A nanobody against a SixA phosphatase family protein from Microbacterium

The surface that the nanobody covered on this Microbacterium SixA phosphatase family protein was mostly helical. One helix presented proline, leucine and alanine between charged side chains, with a second helix and the edge of a strand nearby. Every structure and every effect on binding described here was predicted by computation, not measured.

Target sequence: MIRLTIARHAKSDWSDGALSDHDRPLNRRGERDAPLMAARLTEADVHPAVLLSSTAVRALTTARVFGDALGLPVDARQDLYGASADELLSAATSSGADDVMIVAHDPGMTDLAGRLSRGRIDRMPTCAIATFAWETDDWTLVDAIEPASWDHLTPR

Starting nanobody sequence: QVQLVESGGGLVQAGGSLRLSCAASGFTISKALVHWYRQAPGKEREWVAAIIPKTGSTHYADSVKGRFTISRDNAKNTVYLQMNSLKPEDTAVYYCNVIRFLSPTDYYEYWGQGTQVTVSA

Predicted starting complex, target first:
């Protein structure tokens, strides 16, 4: 059984125009939404073996809230900053684990969720989480076959 | 049936400490997501801290990190907010907010009545 959990970072703060995009922090809504969605992960019994995150401040902050709730360290990866759907899936494939969670960005997150759900998920709003499970041990098949189950949680 | 009772507010000088309590009845507090919020006069209600159900991991707004500590006593069915190094800017009504999950997608939300914290210069 392969499981992939993907999450878009919580909402960021736009107030300081001098910060680079990479360094924008969470805003107040994002600070609230991350603990809420972390609680919903634990309620859904989501237990990944590996938690990957973009190095961007907003993604890493969100991932650390999730990691604390799940009892996992966060593996911060520069190559997940602005990653495409293909790059996100490649990171999961190369992780060495069968149950992987990734925290990163749009449009890659929405594109991947839409692709894996066969169009049933049309958008990943900030701090949304999508979980997919396949009846296979082969990561190379997950893009080709329909998942056995999937779920979509939003902070709304 | 469900009740949340906040207590421990009061008047304190800047630099002082207070401990707020949120005592729950009608459900098990350790299975719920518990937040503290605060609202100063004329301002929007602002999130302060959270404690996650089961694992008990804690999270804080940047404005209170290092000064405030949220904790849970399961035997007393109570959540606390220890507030140290208080500043006049911390003056607000503090609210306990509880999210009781029925499923990952369904939950009830409850608010306490609030407790006043006043920090004098």

Residues are numbered sequentially along each chain, not by an antibody scheme. In the starting model, the binder's L33, W47, A50, I52, P53 and H59 covered the target's nonpolar patch of P35, L36 and A39. The binder's framework residue E46 formed a salt bridge with target R28, while F101 and P104 in CDR3 lay over the stretch from target A39 to A44. Each mutant was compared with the parent sequence, meaning the best design up to that point.

The mutant with L to K at position 33, in CDR1, was expected to bind far less tightly than the parent sequence. The leucine had rested against target L36 and A39, and with lysine the complex could not be modelled reliably. Burying a charge against those nonpolar side chains was probably costly.

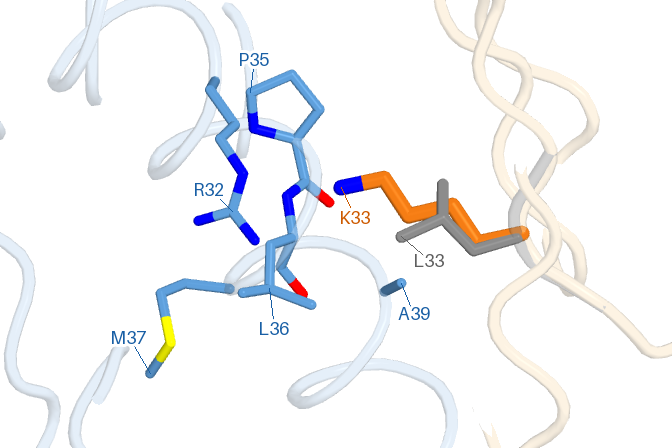
L to K at position 33, superimposed on the parent's pose near target P35, L36 and A39, with the old side chain gray, the new one orange and target residues blue. Only one of the repeated predictions is pictured each time, with dashes for its possible hydrogen bonds; only those that persist from model to model count as bonds in the text.

Predicted affinity after L to R at position 33 also turned out much lower, again without a dependable binding pose. Arginine is longer than leucine and ends in a charged group that needs water or polar partners, which the side chains of target L36 and A39 could not supply.

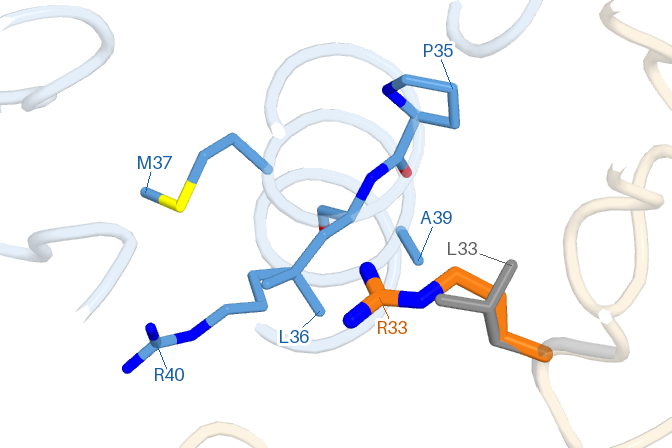
L to R at position 33, superimposed on the parent's pose near target L36, A39 and R40.

The mutant with T to S at position 105, in CDR3, behaved as an improved binder in the model and became the parent sequence. Threonine and serine both only grazed target R40 and L153, so their contacts did not explain the gain. Losing a methyl group may have let the loop settle more comfortably.

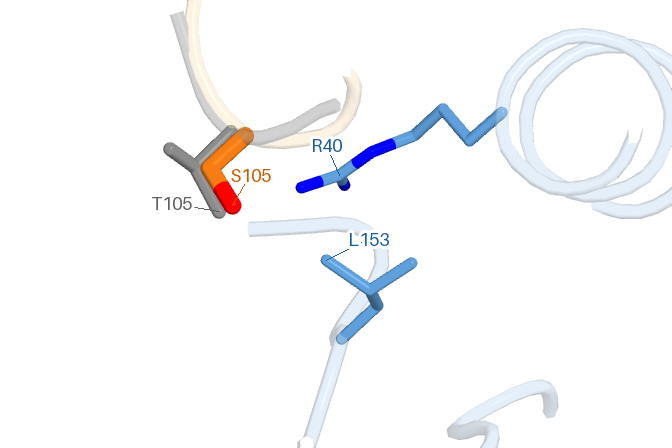
T to S at position 105, with target R40 and L153.

When S to W at position 57, in CDR2, was assessed, the computed binding was far weaker. The small serine had sat against target D68, whereas the tryptophan mutant found no reliable placement. There may have been too little room there for a large aromatic ring.

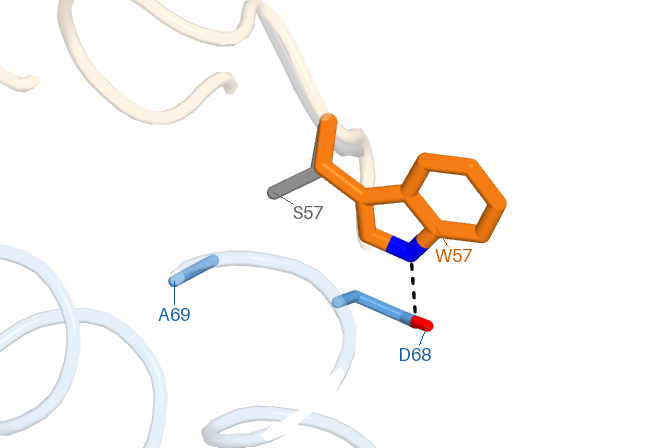
S to W at position 57, with target D68 and A69.

A mutant combining F to V at position 101, P to E at position 104 and S to D at position 105 was expected to bind much less tightly. The binder's F101 had covered target A39, R40 and E43. Its P104 had made a backbone hydrogen bond to R40 and lain against E43, A44 and L153. No trustworthy complex emerged for the mutant. Losing the aromatic ring and adding acids near target E43 could both have hurt, but the effects could not be separated.

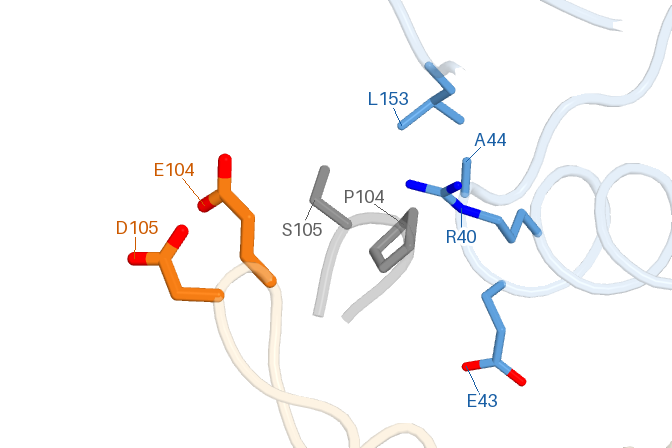
P to E at position 104 and S to D at position 105, superimposed on the parent's pose near target R40, E43, A44 and L153.

After L to R at position 33, F to I at position 101 and S to F at position 105, predicted affinity was far lower, and the binding pose was uncertain. Arginine at 33 had already been damaging alone, so this result said little about the two CDR3 replacements.

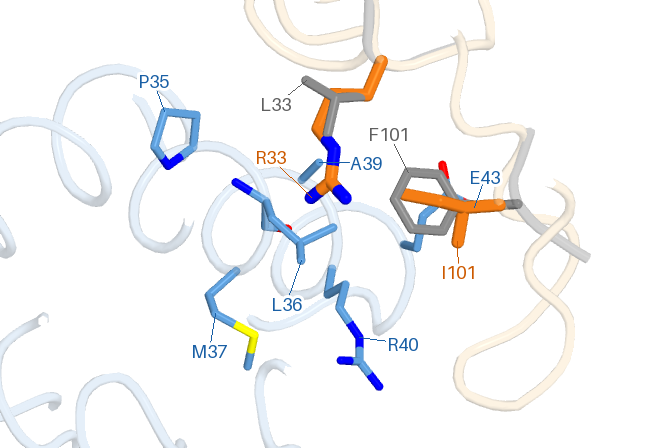
L to R at position 33 and F to I at position 101, superimposed on the parent's pose near target L36, A39, R40 and E43.

The mutant with P to W at position 104 was modelled as a poorer binder. Tryptophan kept the proline's contacts, including the backbone hydrogen bond to target R40. It also reached target I129 and T131 and formed a hydrogen bond with D151. A wider footprint thus did not ensure a better result, perhaps because proline's ring had been holding CDR3 in a suitable shape.

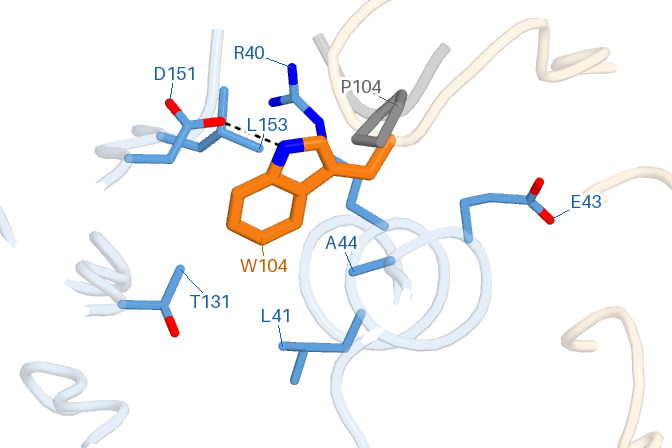
P to W at position 104, with target R40, E43, A44, T131, D151 and L153.

With I to L at position 52, S to D at position 57 and Y to F at position 107, binding was computed to be weaker. The binder's L52 still met target P35 but lost A39. Its D57 lay against target D68, bringing like charges together. At 107, faint contact with target L36 and P155 gave way to equally faint contact with R40. Either CDR2 replacement was a plausible cause, though neither was tested alone.

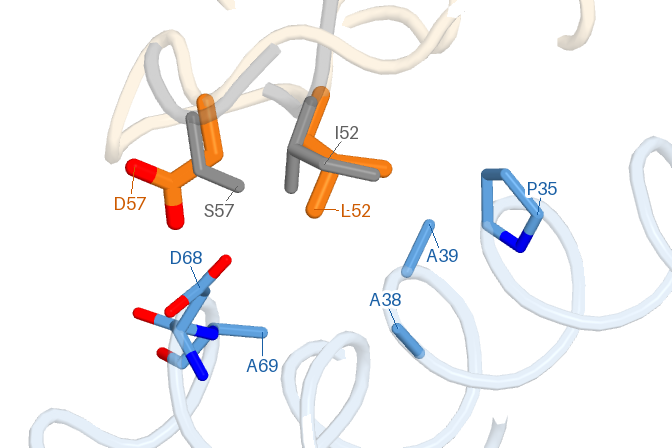
I to L at position 52 and S to D at position 57, with target P35, A39 and D68.

The mutant with T to V at position 55, in CDR2, was expected to bind more tightly, and it was carried forward. Threonine had brushed target A69, and valine brushed both D68 and A69. These light contacts offered little explanation, but exchanging a hydroxyl for a methyl group may have suited the neighboring alanine.

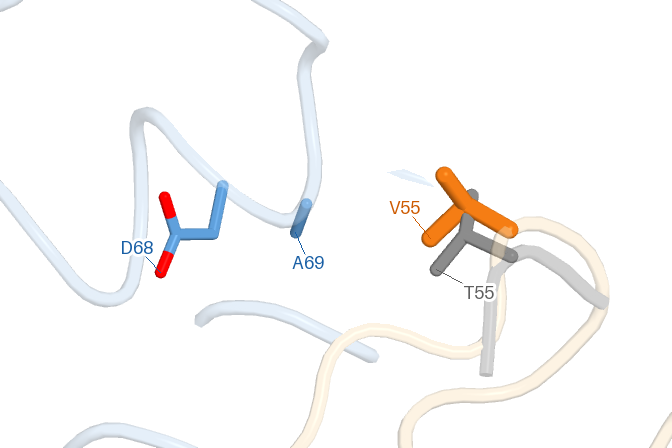
T to V at position 55, with target D68 and A69.

Predicted affinity following Y to W at position 107, in CDR3, came out higher, and this replacement was kept too. The tyrosine had made no lasting contact with the target, whereas tryptophan lay against target R40. A broad indole ring can cover an arginine's aliphatic stem or attract its positive charge, and either may have helped.

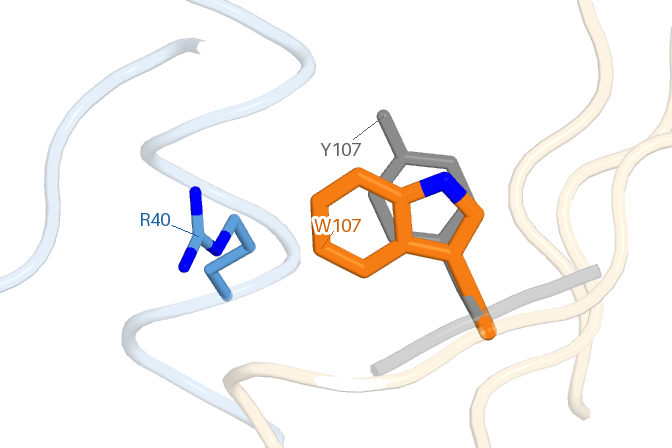
Y to W at position 107, with target R40.

The mutant with L to I at position 33 behaved as a severely compromised binder in the model. Isoleucine retained the contact with target A39 but lost L36. It matches leucine in size and nonpolar character but branches closer to the backbone, so shape seemed to matter in this setting.

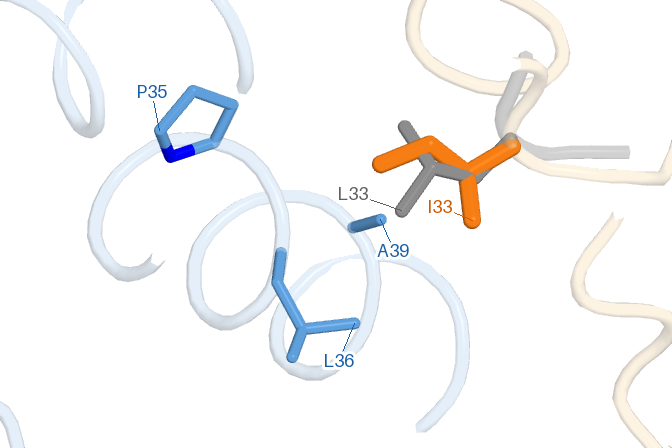
L to I at position 33, with target P35, L36 and A39.

For S to Y at position 105, computed binding was about as strong as that of the parent sequence, which kept its serine. Tyrosine went beyond serine's light touch, lying against target D151 and L153 and forming a hydrogen bond with D151. The binder's P104 meanwhile lost its contact with L153, so gain and loss may have cancelled.

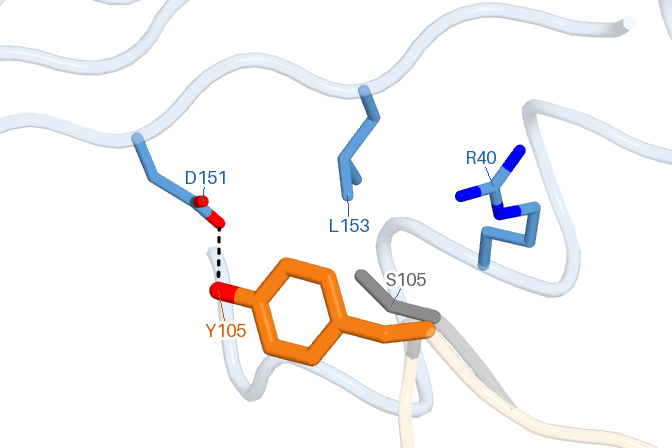
S to Y at position 105, with target R40, D151 and L153.

The mutant with W to P at position 107 was expected to bind far less tightly. Proline only skimmed target R40, and a backbone hydrogen bond between the binder's D62 and target E31 disappeared. Besides removing the aromatic surface, proline may have distorted CDR3 and shifted the binder's seating.

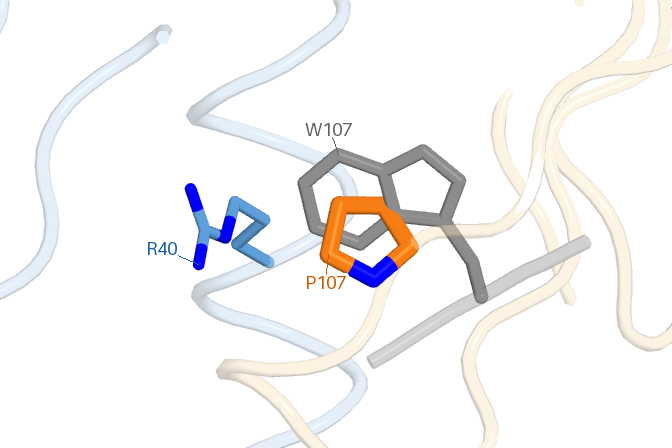
W to P at position 107, with target R40.

Predicted affinity after L to A at position 33 fell sharply, and no convincing complex was obtained. Alanine's methyl group was probably too short to fill the space against target L36 and A39. Nonpolar character alone was evidently not enough.

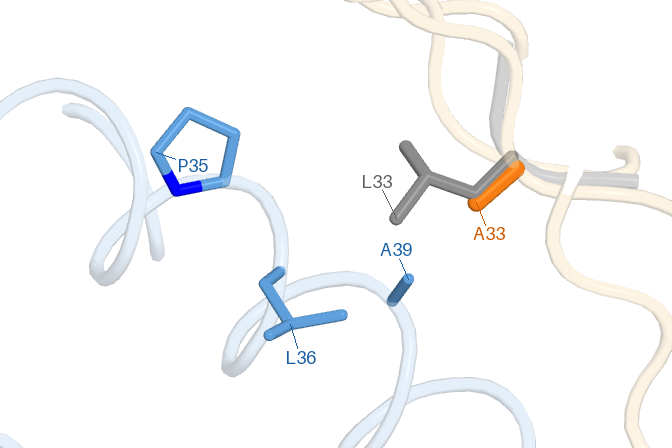
L to A at position 33, with target P35, L36 and A39.

The mutant with S to N at position 57 was modelled as a much poorer binder. Asparagine still met target D68, but the binder's I52 lost target A39 and its V55 lost target A69, while framework Y37 gained a hydrogen bond to target R32. Even this modest enlargement may have pushed CDR2 away, consistent with the setbacks of tryptophan and the aspartate-containing mutant.

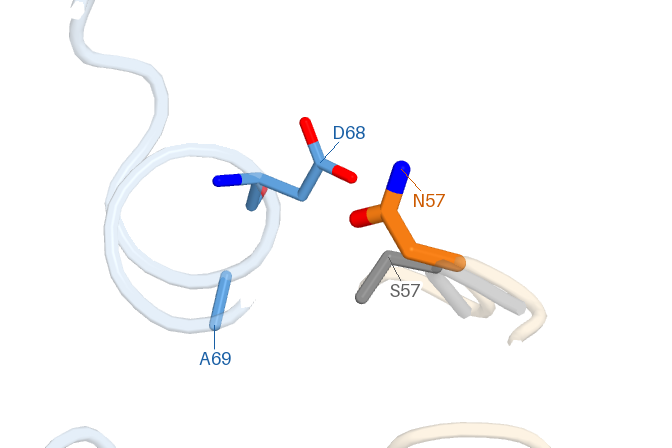
S to N at position 57, with target D68 and A69.

With K to R at position 31, L to I at position 33 and P to I at position 53, binding was computed to be stronger, and all three replacements were retained. In CDR1, K31 had lacked a stable contact, whereas R31 formed a salt bridge with target E43. The binder's I33 met target P35 as well as L36 and A39, while I53 gave up proline's contact with A39.

The surrounding contacts shifted too. The binder's A50 and I52 left target P35, I52 gained A38, Y37 met R32, and K54 formed a hydrogen bond with the backbone of T42. Because isoleucine at 33 had been harmful alone, its companions probably altered the fit enough to accommodate it, but no single replacement could be credited.

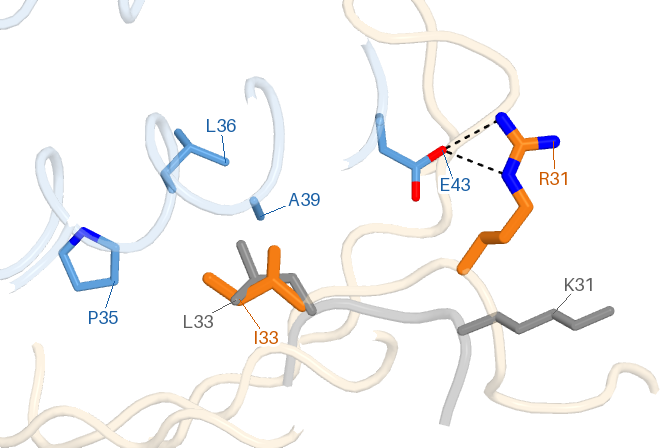
K to R at position 31 and L to I at position 33, with target P35, L36, A39 and E43.

This mutant was the best design overall, with a confidently modelled interface and far better predicted binding than the start. It carried R31, I33, I53, V55, S105 and W107.

Final nanobody sequence: QVQLVESGGGLVQAGGSLRLSCAASGFTISRAIVHWYRQAPGKEREWVAAIIIKVGSTHYADSVKGRFTISRDNAKNTVYLQMNSLKPEDTAVYYCNVIRFLSPSDWYEYWGQGTQVTVSA

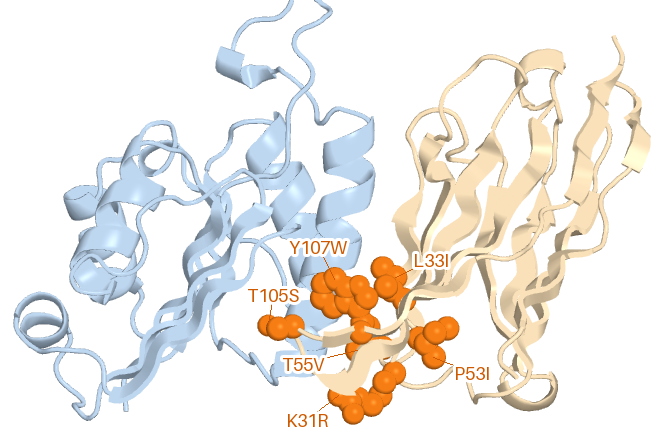
The whole final complex, with the target pale blue, the binder pale orange and side chains that differ from the start as orange spheres.

The predictions favored a well-fitted nonpolar side chain at binder position 33, over the target's P35, L36 and A39. Leucine served, as did isoleucine when accompanied by R31 and I53. The binder's W47, I52, H59 and F101 completed this core, although they were never varied singly. In CDR3, the models preferred proline at 104 and tryptophan at 107 around target R40, with serine or tyrosine at 105. Near target D68 and A69, they preferred a small serine at 57 and valine at 55. Salt bridges lined the edge of the best model, joining binder E46, R31 and K54 to target R28, E43 and D45, respectively.

The predictions disfavored a positive charge or a very short side chain at 33, larger residues at 57, tryptophan at 104 and proline at 107. Added contacts with target D151 brought no predicted benefit, and the models rewarded a close fit to the main helix more than a longer reach beyond it.